A nanobody approaching this site on a bacterial DUF4783 domain-containing protein faces a problem of mixed chemistry. A helical surface sets greasy methionine and isoleucine among glutamines, a serine and a lysine, so the binder must cover hydrocarbon without leaving polar groups short of partners.

Target: MNMFYGFLTTLLISFGLSGDIPYATIQRGMETNDAHALVQLGKDKILLQVPGSDGAYPLAQAEMILQSFFQKNPRGTFVFRYKNTKSADGAGTVIGSYVCKGSSYRSTFQFRSGKYETKLESIGIVKE

Starting nanobody: EVQLVESGGGLVQAGGSLRLSCVASGIIEDNDLMAWYRQPPGNERDWVATIWLDQTAYADSVKGRFTVSRDNAKNTLYLQMNSLEPEDTATYYCWDLDGNIWGQGTLVTVSS

Co-folded model of the target and the binder:
């Protein structure tokens, strides 16, 4: 049985309206190696750590660095290990494992909530 | 140990051009992500341009004026700087991601 609500529904594209950490975007971005989707969760710069390097990078550079990591470590499985969204200062932490070709990488995402949106502040990827 | 050595800096008038070189002591491959940074006097080091495979990205302040390229046969990264402005005055550094290696820098001074 199919029901259609087409003609009265104006599609609202909700950018920046969610205060929640986008867990589905994180998992899909990691597993499909979508560096663009991951870095676009941030604003201006992201603190990015990959094996051998860390620093604060503008989104365009962070994307290329993360793409380089995925090109060397493709098609991993991502498993959430820790989710904390109850910090009093609006901070949120997500930790998971990215497993690729028998290598495991601890992947840490740190978010900060503002008035209108939650933004990714850092990505850390460290080999176990 | 791989080392990076920048050269080609100097004094140039506004509107002029310079080409910087960064020679690596080891083999450079297309899959090596490399970048140029610059540090204006009294300021923090700023990203300029990145190259990886056949892809490049630039800071907004240099788009259309600067071009990053490399010649793997010569183990050399280049930065072609055109339409130079006094605000481009800085020490320019070459950087390699995988080794987290920085060069010593080459000074560019753009006079008005």
């Amino acid at each position: 049985m199919n029901m259609f609500y087409g003609f009265l529904t104006t599609l609202l594209i909700s950018f920046g309206l969610s205060g929640d950490i986008p867990y589905a975007t994180i998992q899909r971005g990691m597993e499909t190696n979508d560096a663009h989707a991951l870095v676009q969760l941030g604003k201006d710069k992201i603190l990015l750590q990959v094996p051998g390097s860390d620093g604060a990078y503008p989104l365009a550079q962070a994307e290329m660095i993360l793409q380089s990591f995925f090109q060397k470590n493709p098609r991993g499985t991502f498993v959430f290990r820790y989710k904390n969204t109850k910090s009093a200062d609006g901070a949120g932490t997500v930790i998971g494992s990215y497993v690729c070709k028998g290598s495991s990488y601890r992947s840490t995402f740190q978010f900060r909530s503002g008035k209108y949106e939650t933004k990714l502040e850092s990505i850390g990827i460290v080999k176990e | 140990e791989v080392q990076l050595v920048e050269s080609g800096g100097g004094l140039v008038q506004a509107g002029g051009s310079l080409r910087l070189s960064c020679v690596a002591s080891g083999i450079i491959e297309d899959n090596d992500l490399m970048a140029w940074y610059r540090q204006p006097p009294g300021n923090e080091r700023d990203w300029v341009a990145t190259i990886w495979l056949d892809q490049t990205a630039y800071a907004d302040s240099v788009k259309g004026r600067f071009t990053v390229s490399r010649d793997n046969a010569k183990n050399t990264l280049y930065l072609q700087m055109n339409s130079l402005e006094p605000e481009d005055t800085a020490t320019y550094y070459c950087w390699d991601l995988d080794g987290n290696i920085w060069g010593q820098g080459t000074l560019v001074t753009v006079s008005s």

All structures and binding outcomes here are computed, not measured. Residues are numbered sequentially along each chain, not by an antibody scheme. Mutations are always in the binder, and each variant is compared with the parent sequence, the best design so far.

## Variant 1

Binder N31 hydrogen-bonds to target Q71, A57 grazes target M64, L97 rests on target I65, and D98 forms a salt bridge with target K72. Does N31->H + A57->G + L97->R + D98->G damage the interface?

Prediction: Yes, binding likely suffers greatly. No reliable pose emerges. Losing the salt bridge and putting a charge beside isoleucine are plausible causes, though neither is isolated.

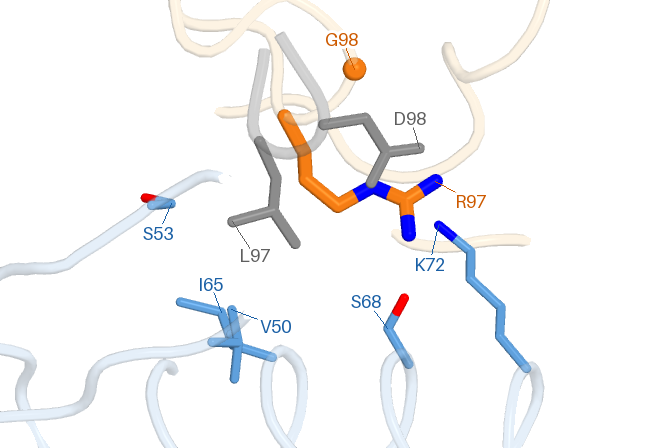
L97->R and D98->G overlaid on the parent pose near target I65 and K72, with old side chains gray, new ones orange and target residues blue. These views use one predicted model apiece and draw its polar contacts as dashes; the text counts only contacts that most of the models share.

## Variant 2

Binder A57 lies just within reach of target M64. Is A57->S better, worse or equivalent?

Prediction: A worse binder. Its placement is uncertain, so contacts cannot explain the decline.

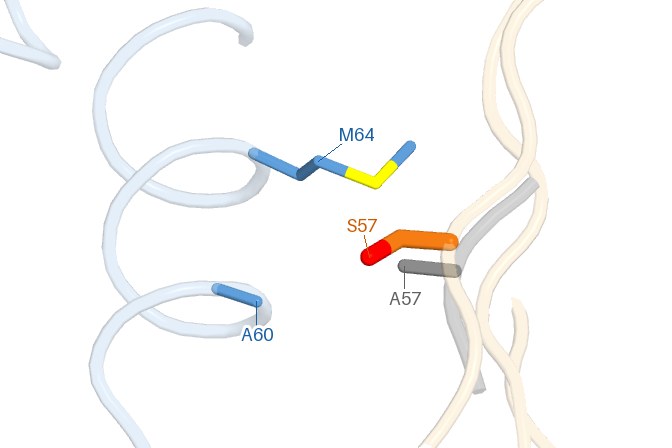
A57->S beside target A60 and M64.

## Variant 3

In the binder's CDR2, W52 lies against target Q67, S68 and Q71, and A57 grazes target M64; D32 and L53 have no lasting contacts. How does D32->S + W52->L + L53->Q + A57->S stack up against the parent sequence?

Prediction: Ahead, and it becomes the parent. L52 covers the same residues as tryptophan, S57 settles against target M64, and S32 stays free. Q53 hydrogen-bonds to target Q71, while N31 loses that bond. Binder L33 also reaches target S68, and W47 and T50 engage target Q61 more fully. Glutamine's amide plausibly suits this polar edge, but the credit is shared. A57->S, unfavorable alone, is acceptable in this company.

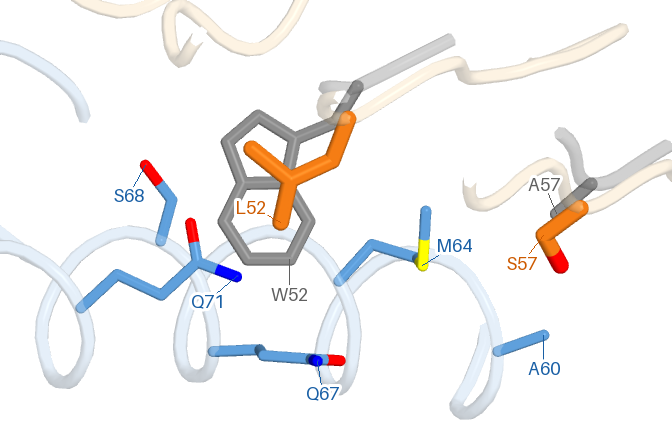
W52->L and A57->S with target M64, Q67, S68 and Q71.

## Variant 4

Binder N31 now brushes target S68, T56 brushes target M64, and G99 has no stable partner. Does N31->D + T56->L + G99->L harm the interface?

Prediction: No, it likely benefits binding, and all three mutations carry forward. D31 lies at the fringe of target K72, L56 only skims target M64, and L99 stays unengaged. Binder Q55 loses a hydrogen bond to target Q67. Attraction between aspartate and lysine may help, but the contacts explain little.

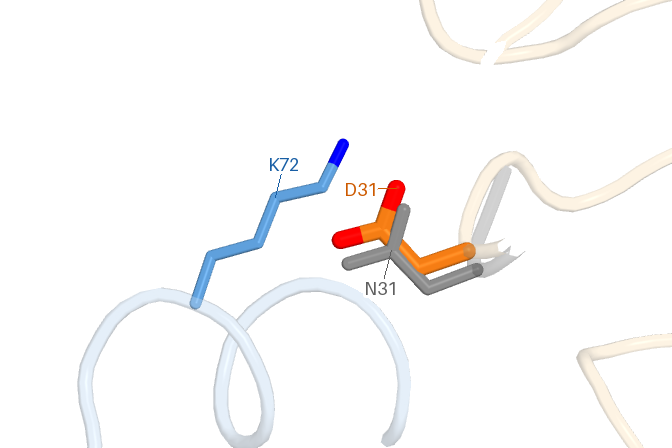
N31->D near target K72.

## Variant 5

Binder L33 covers target M64, I65 and S68. T50 hydrogen-bonds to target Q61 and leans on it and M64, I51 has no regular contact, and D98 pairs with target K72. Is L33->F + T50->L + I51->H + D98->N better, worse or equivalent?

Prediction: A much worse binder, with no dependable pose. The threonine hydroxyl and aspartate charge vanish while position 33 grows; any of these could matter.

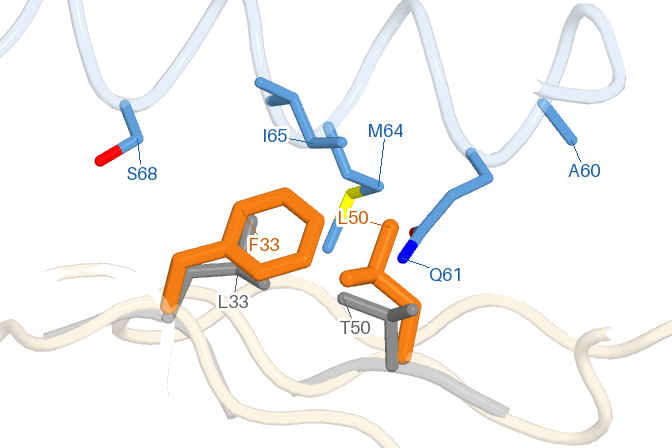
L33->F and T50->L overlaid on the parent pose near target Q61, M64 and I65.

## Variant 6

Binder T50 sits against target Q61 and M64, hydrogen-bonding to the glutamine. Where does T50->V stand against the parent?

Prediction: Far behind, and the complex is poorly defined. Valine nearly matches threonine's shape but has a methyl in place of the hydroxyl, suggesting that the hydrogen bond is what counts.

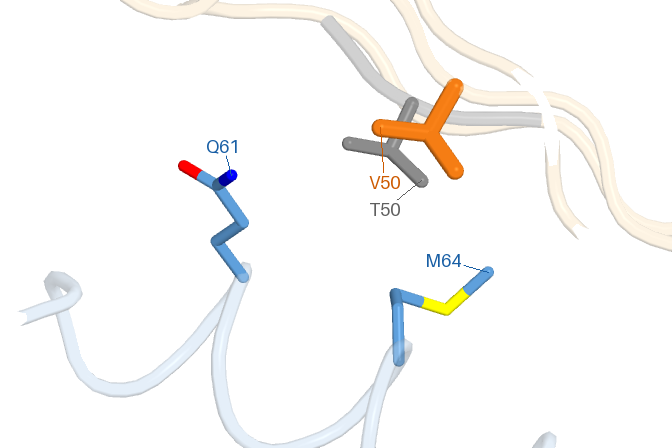
T50->V beside target Q61 and M64.

## Variant 7

Binder L33 spans target M64, I65 and S68. Does L33->F alone damage the interface?

Prediction: Yes, binding likely suffers badly. No convincing pose remains. Both side chains are hydrophobic, so the rigid, bulkier ring probably fits poorly against the helix.

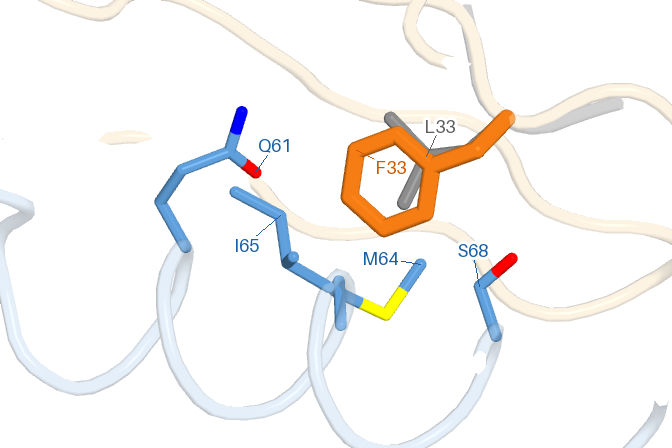
L33->F overlaid on the parent pose near target M64, I65 and S68.

## Variant 8

Binder L33 covers target M64, I65 and S68, L52 meets target Q67, S68 and Q71, and N100 skims target G52 and S53. Is L33->P + L52->R + N100->H an improvement, a setback or neither?

Prediction: A large setback, with no trustworthy pose. Proline shortens the reach of position 33 and constrains the backbone, while arginine brings charge against the helix. Either may contribute.

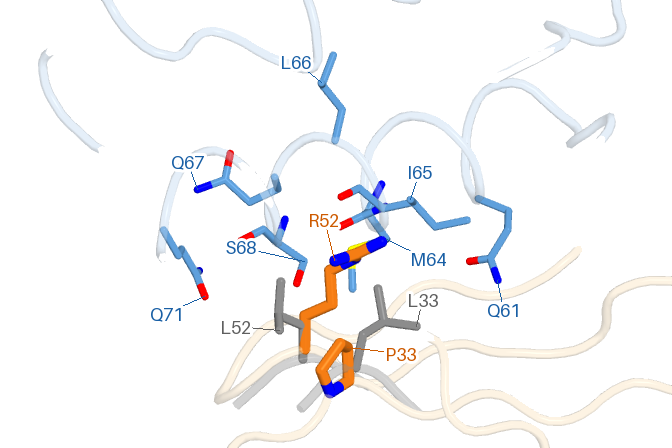
L33->P and L52->R overlaid on the parent pose near target M64, I65, Q67 and Q71.

## Variant 9

Binder L97, in CDR3, rests on target I65. How does L97->V compare with the parent?

Prediction: Far behind, without a settled pose. Valine is shorter and branches nearer the backbone, so it may fail to reach the isoleucine.

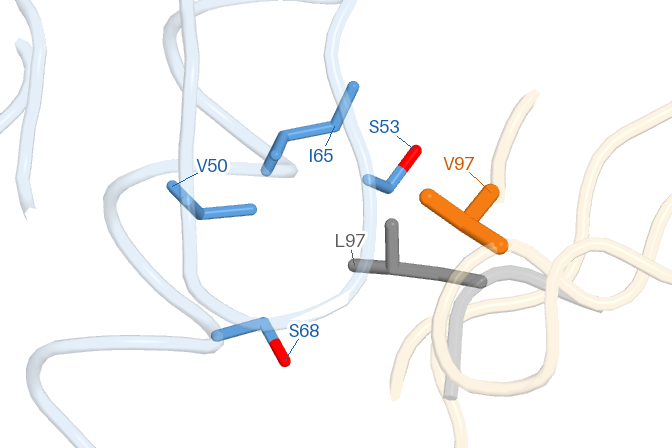
L97->V overlaid on the parent pose near target I65.

## Variant 10

Binder S57 lies against target M64. Does S57->G hurt the interface?

Prediction: No, binding likely holds at about the same level, and the parent keeps its serine. Glycine makes only glancing contact with the methionine, so this packing seems to contribute little here.

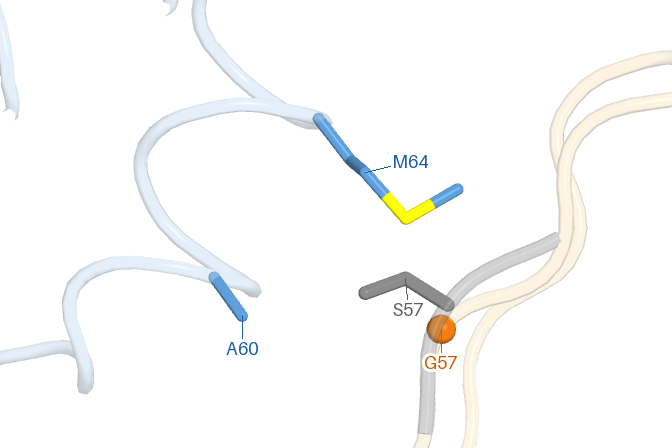
S57->G beside target A60 and M64.

## Variant 11

Binder A35 makes marginal contact with target Q61. Is A35->S better, worse or equivalent?

Prediction: A better binder, and the new parent. S35 hydrogen-bonds to target Q61, while binder T50 keeps its own bond to that glutamine but stops packing against it. The small added hydroxyl probably gives the amide another partner without crowding it.

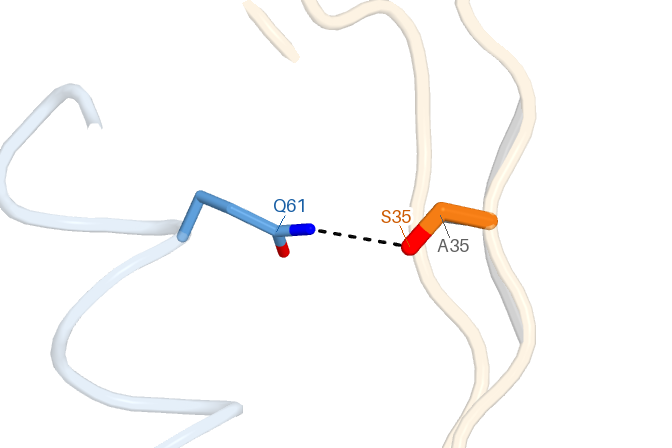
A35->S beside target Q61.

## Variant 12

Binder L33 covers target M64, I65 and S68, Q53 hydrogen-bonds to target Q71, S57 meets target M64, and W95 touches target I65. How does L33->V + Q53->N + S57->W + W95->N measure up to the parent?

Prediction: Far behind, with no credible pose. Three contacting side chains shrink while a small one becomes bulky. Both gaps and crowding are possible, and their effects cannot be separated.

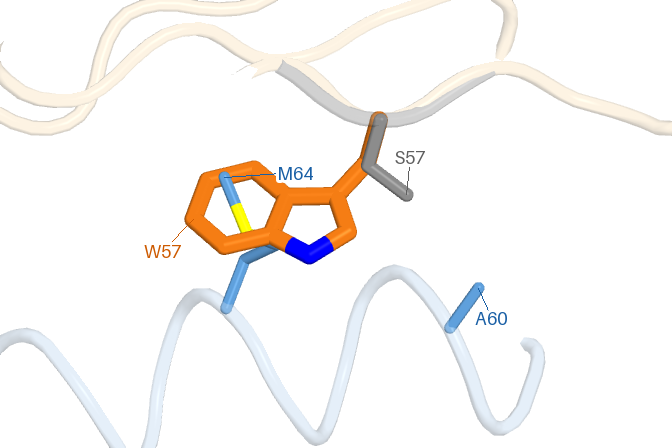
S57->W overlaid on the parent pose near target A60 and M64.

## Variant 13

Binder S35 hydrogen-bonds to target Q61, S57 meets target M64, L97 rests on target I65, and D98 pairs with target K72. Does S35->L + S57->F + L97->M + D98->E damage the interface?

Prediction: Yes, binding likely falls sharply, and the pose is unresolved. Glutamate preserves the charge, but leucine cannot replace the serine's hydrogen bond, and added bulk at 35 and 57 may also interfere.

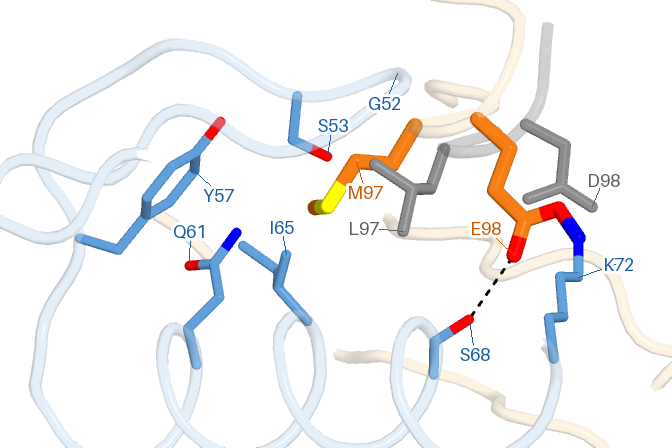
L97->M and D98->E with target I65, S68 and K72.

## Variant 14

Binder Q55 skims target M64, Q67 and Q71. S57 meets target M64, L97 target I65, and D98 target K72. Is Q55->R + S57->A + L97->Y + D98->S better, worse or equivalent?

Prediction: A much worse binder, despite broad contact. R55 lies on target M64 and Q67, hydrogen-bonding to the latter, and A57 still meets M64. Y97 spreads over target V50, G52, S53, I65 and S68 and bonds to the target's P51 backbone. S98 hydrogen-bonds to target K72, whose salt bridge passes to binder E29. These contacts do not account for the loss.

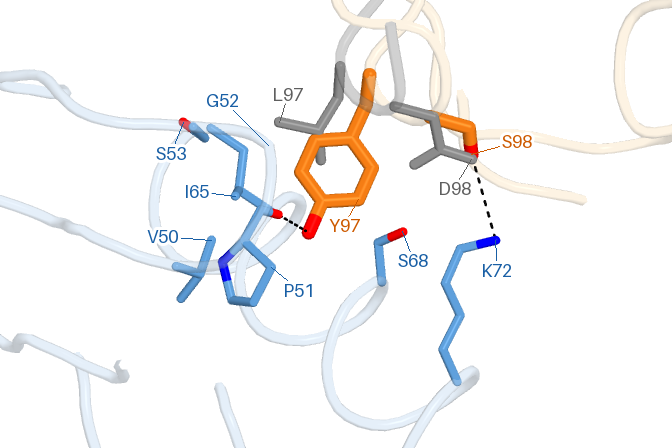
L97->Y and D98->S with target V50, P51, I65 and K72.

## Variant 15

Binder T50 engages target Q61 and M64, L52 meets target Q67, S68 and Q71, L56 brushes target M64, and L97 rests on target I65. Where does T50->Q + L52->G + L56->K + L97->T rank against the parent?

Prediction: Far behind, with no reliable placement. Threonine at 97 resembles the valine that fared poorly, and glycine strips away the packing at 52, though no single cause is established.

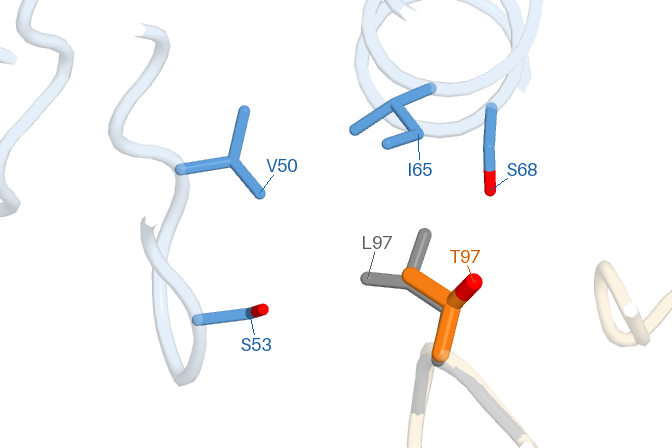
L97->T overlaid on the parent pose near target I65.

## Variant 16

Binder L33 covers target M64, I65 and S68, T50 engages target Q61 and M64, L52 meets target Q67, S68 and Q71, and N100 skims target G52 and S53. Does L33->D + T50->A + L52->F + N100->V impair the interface?

Prediction: Yes, binding likely suffers severely, and no firm pose appears. A carboxylate facing hydrocarbon and the missing hydroxyl at 50 are both reasonable suspects.

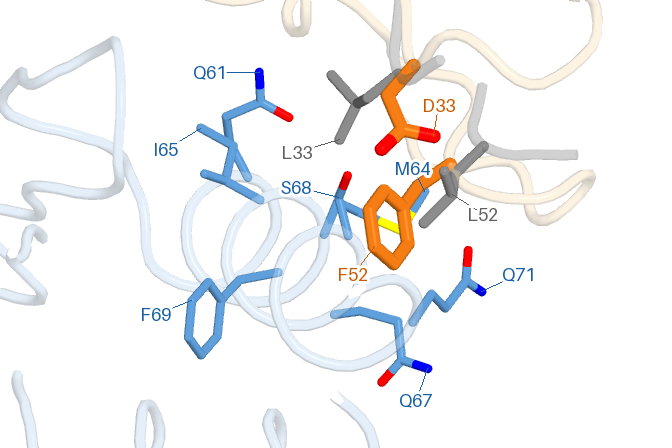
L33->D and L52->F overlaid on the parent pose near target M64, I65, Q67 and Q71.

## Variant 17

Binder L97 has target I65 as its packing partner. Is L97->F better, worse or equivalent?

Prediction: A much worse binder. F97 keeps that partner and also reaches target V50 and S53, so lost contact is not the explanation. Since valine also fares poorly, leucine's particular shape may matter.

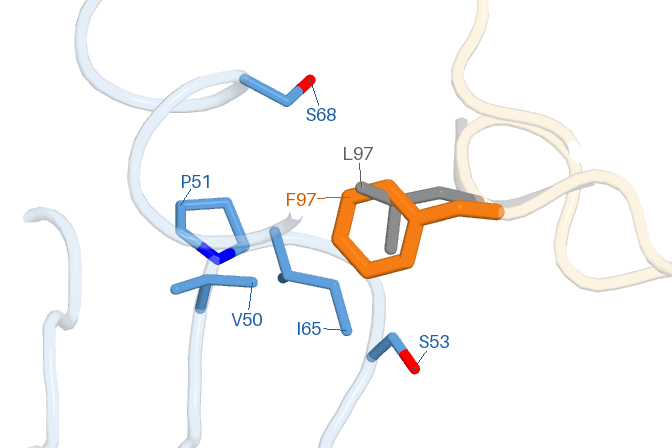
L97->F with target V50, S53 and I65.

## Variant 18

The parent still has L97 against target I65. How does L97->Y alone stack up?

Prediction: Far behind. Y97 again covers target V50, G52, S53, I65 and S68 and hydrogen-bonds to the target's P51 backbone. This mutation could by itself account for variant 14's decline. Accommodating a ring may carry a cost that the contacts do not reveal.

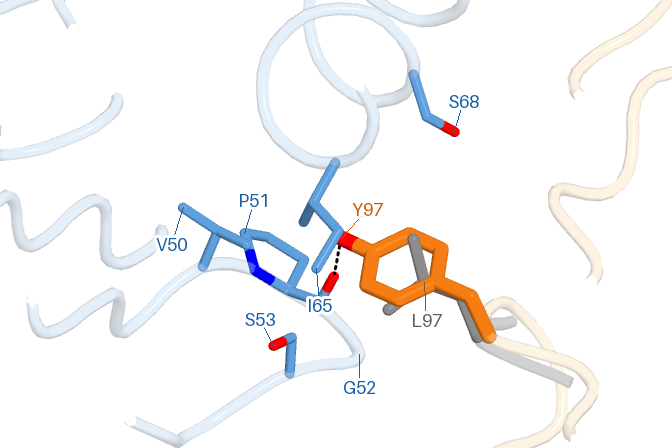
L97->Y with target V50, P51, S53 and I65.

## Variant 19

Binder L52 meets target Q67, S68 and Q71, Q53 hydrogen-bonds to target Q71, S57 meets target M64, and L99 is unengaged. Does restoring the starting residues, L52->W + Q53->L + S57->A + L99->G, damage the interface?

Prediction: Yes, binding likely suffers greatly. W52 keeps the same partners and G99 has none, but L53 and A57 only graze target Q71 and M64, respectively. Binder W47 and T50 lose their hydrogen bonds to target Q61, and L33 loses target S68. The CDR2 residues may jointly seat the rest of the interface.

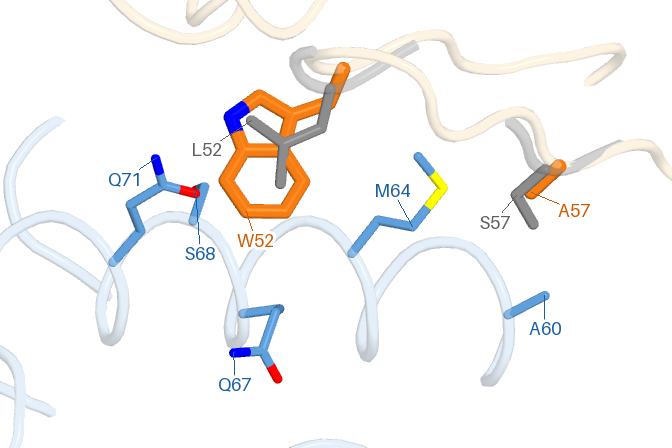
L52->W and S57->A with target M64, Q67, S68 and Q71.

## What the predictions favor

The best design is variant 11, predicted to bind far better than the start, with a confidently modelled interface. It carries N31->D + D32->S + A35->S + W52->L + L53->Q + T56->L + S57, the serine coming from A57->S, together with G99->L.

Final nanobody: EVQLVESGGGLVQAGGSLRLSCVASGIIEDDSLMSWYRQPPGNERDWVATILQDQLSYADSVKGRFTVSRDNAKNTLYLQMNSLEPEDTATYYCWDLDLNIWGQGTLVTVSS

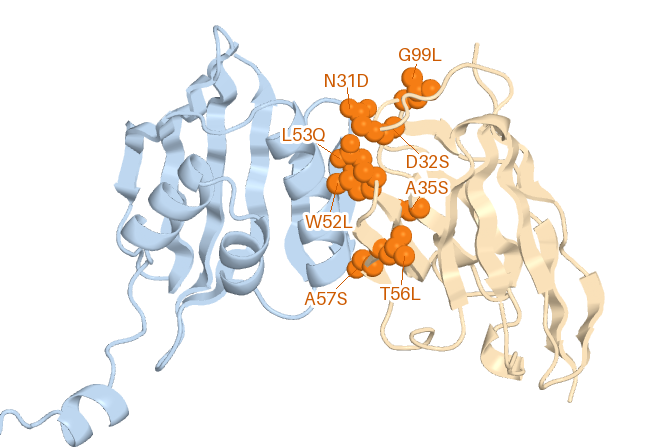
The final complex, with the target pale blue, the binder pale orange and side chains that differ from the start as orange spheres.

The predictions favor surrounding target Q61 with hydrogen-bond partners: small hydroxyl side chains at binder 35 and 50, supported by framework Y37 and W47. Over target M64 and I65 they favor leucines at binder 33 and 97, alongside W95. Toward target Q71 and K72, the preferred combination is binder L52 for packing, Q53 for hydrogen bonding and D98 for a salt bridge, though none of these is tested alone. Binder 57 accepts serine or glycine in the improved background.

The computed results argue against removing the hydroxyl at binder 50, placing a ring at 33 or 97, or shortening 97, even when a substitution keeps the old shape or adds contacts.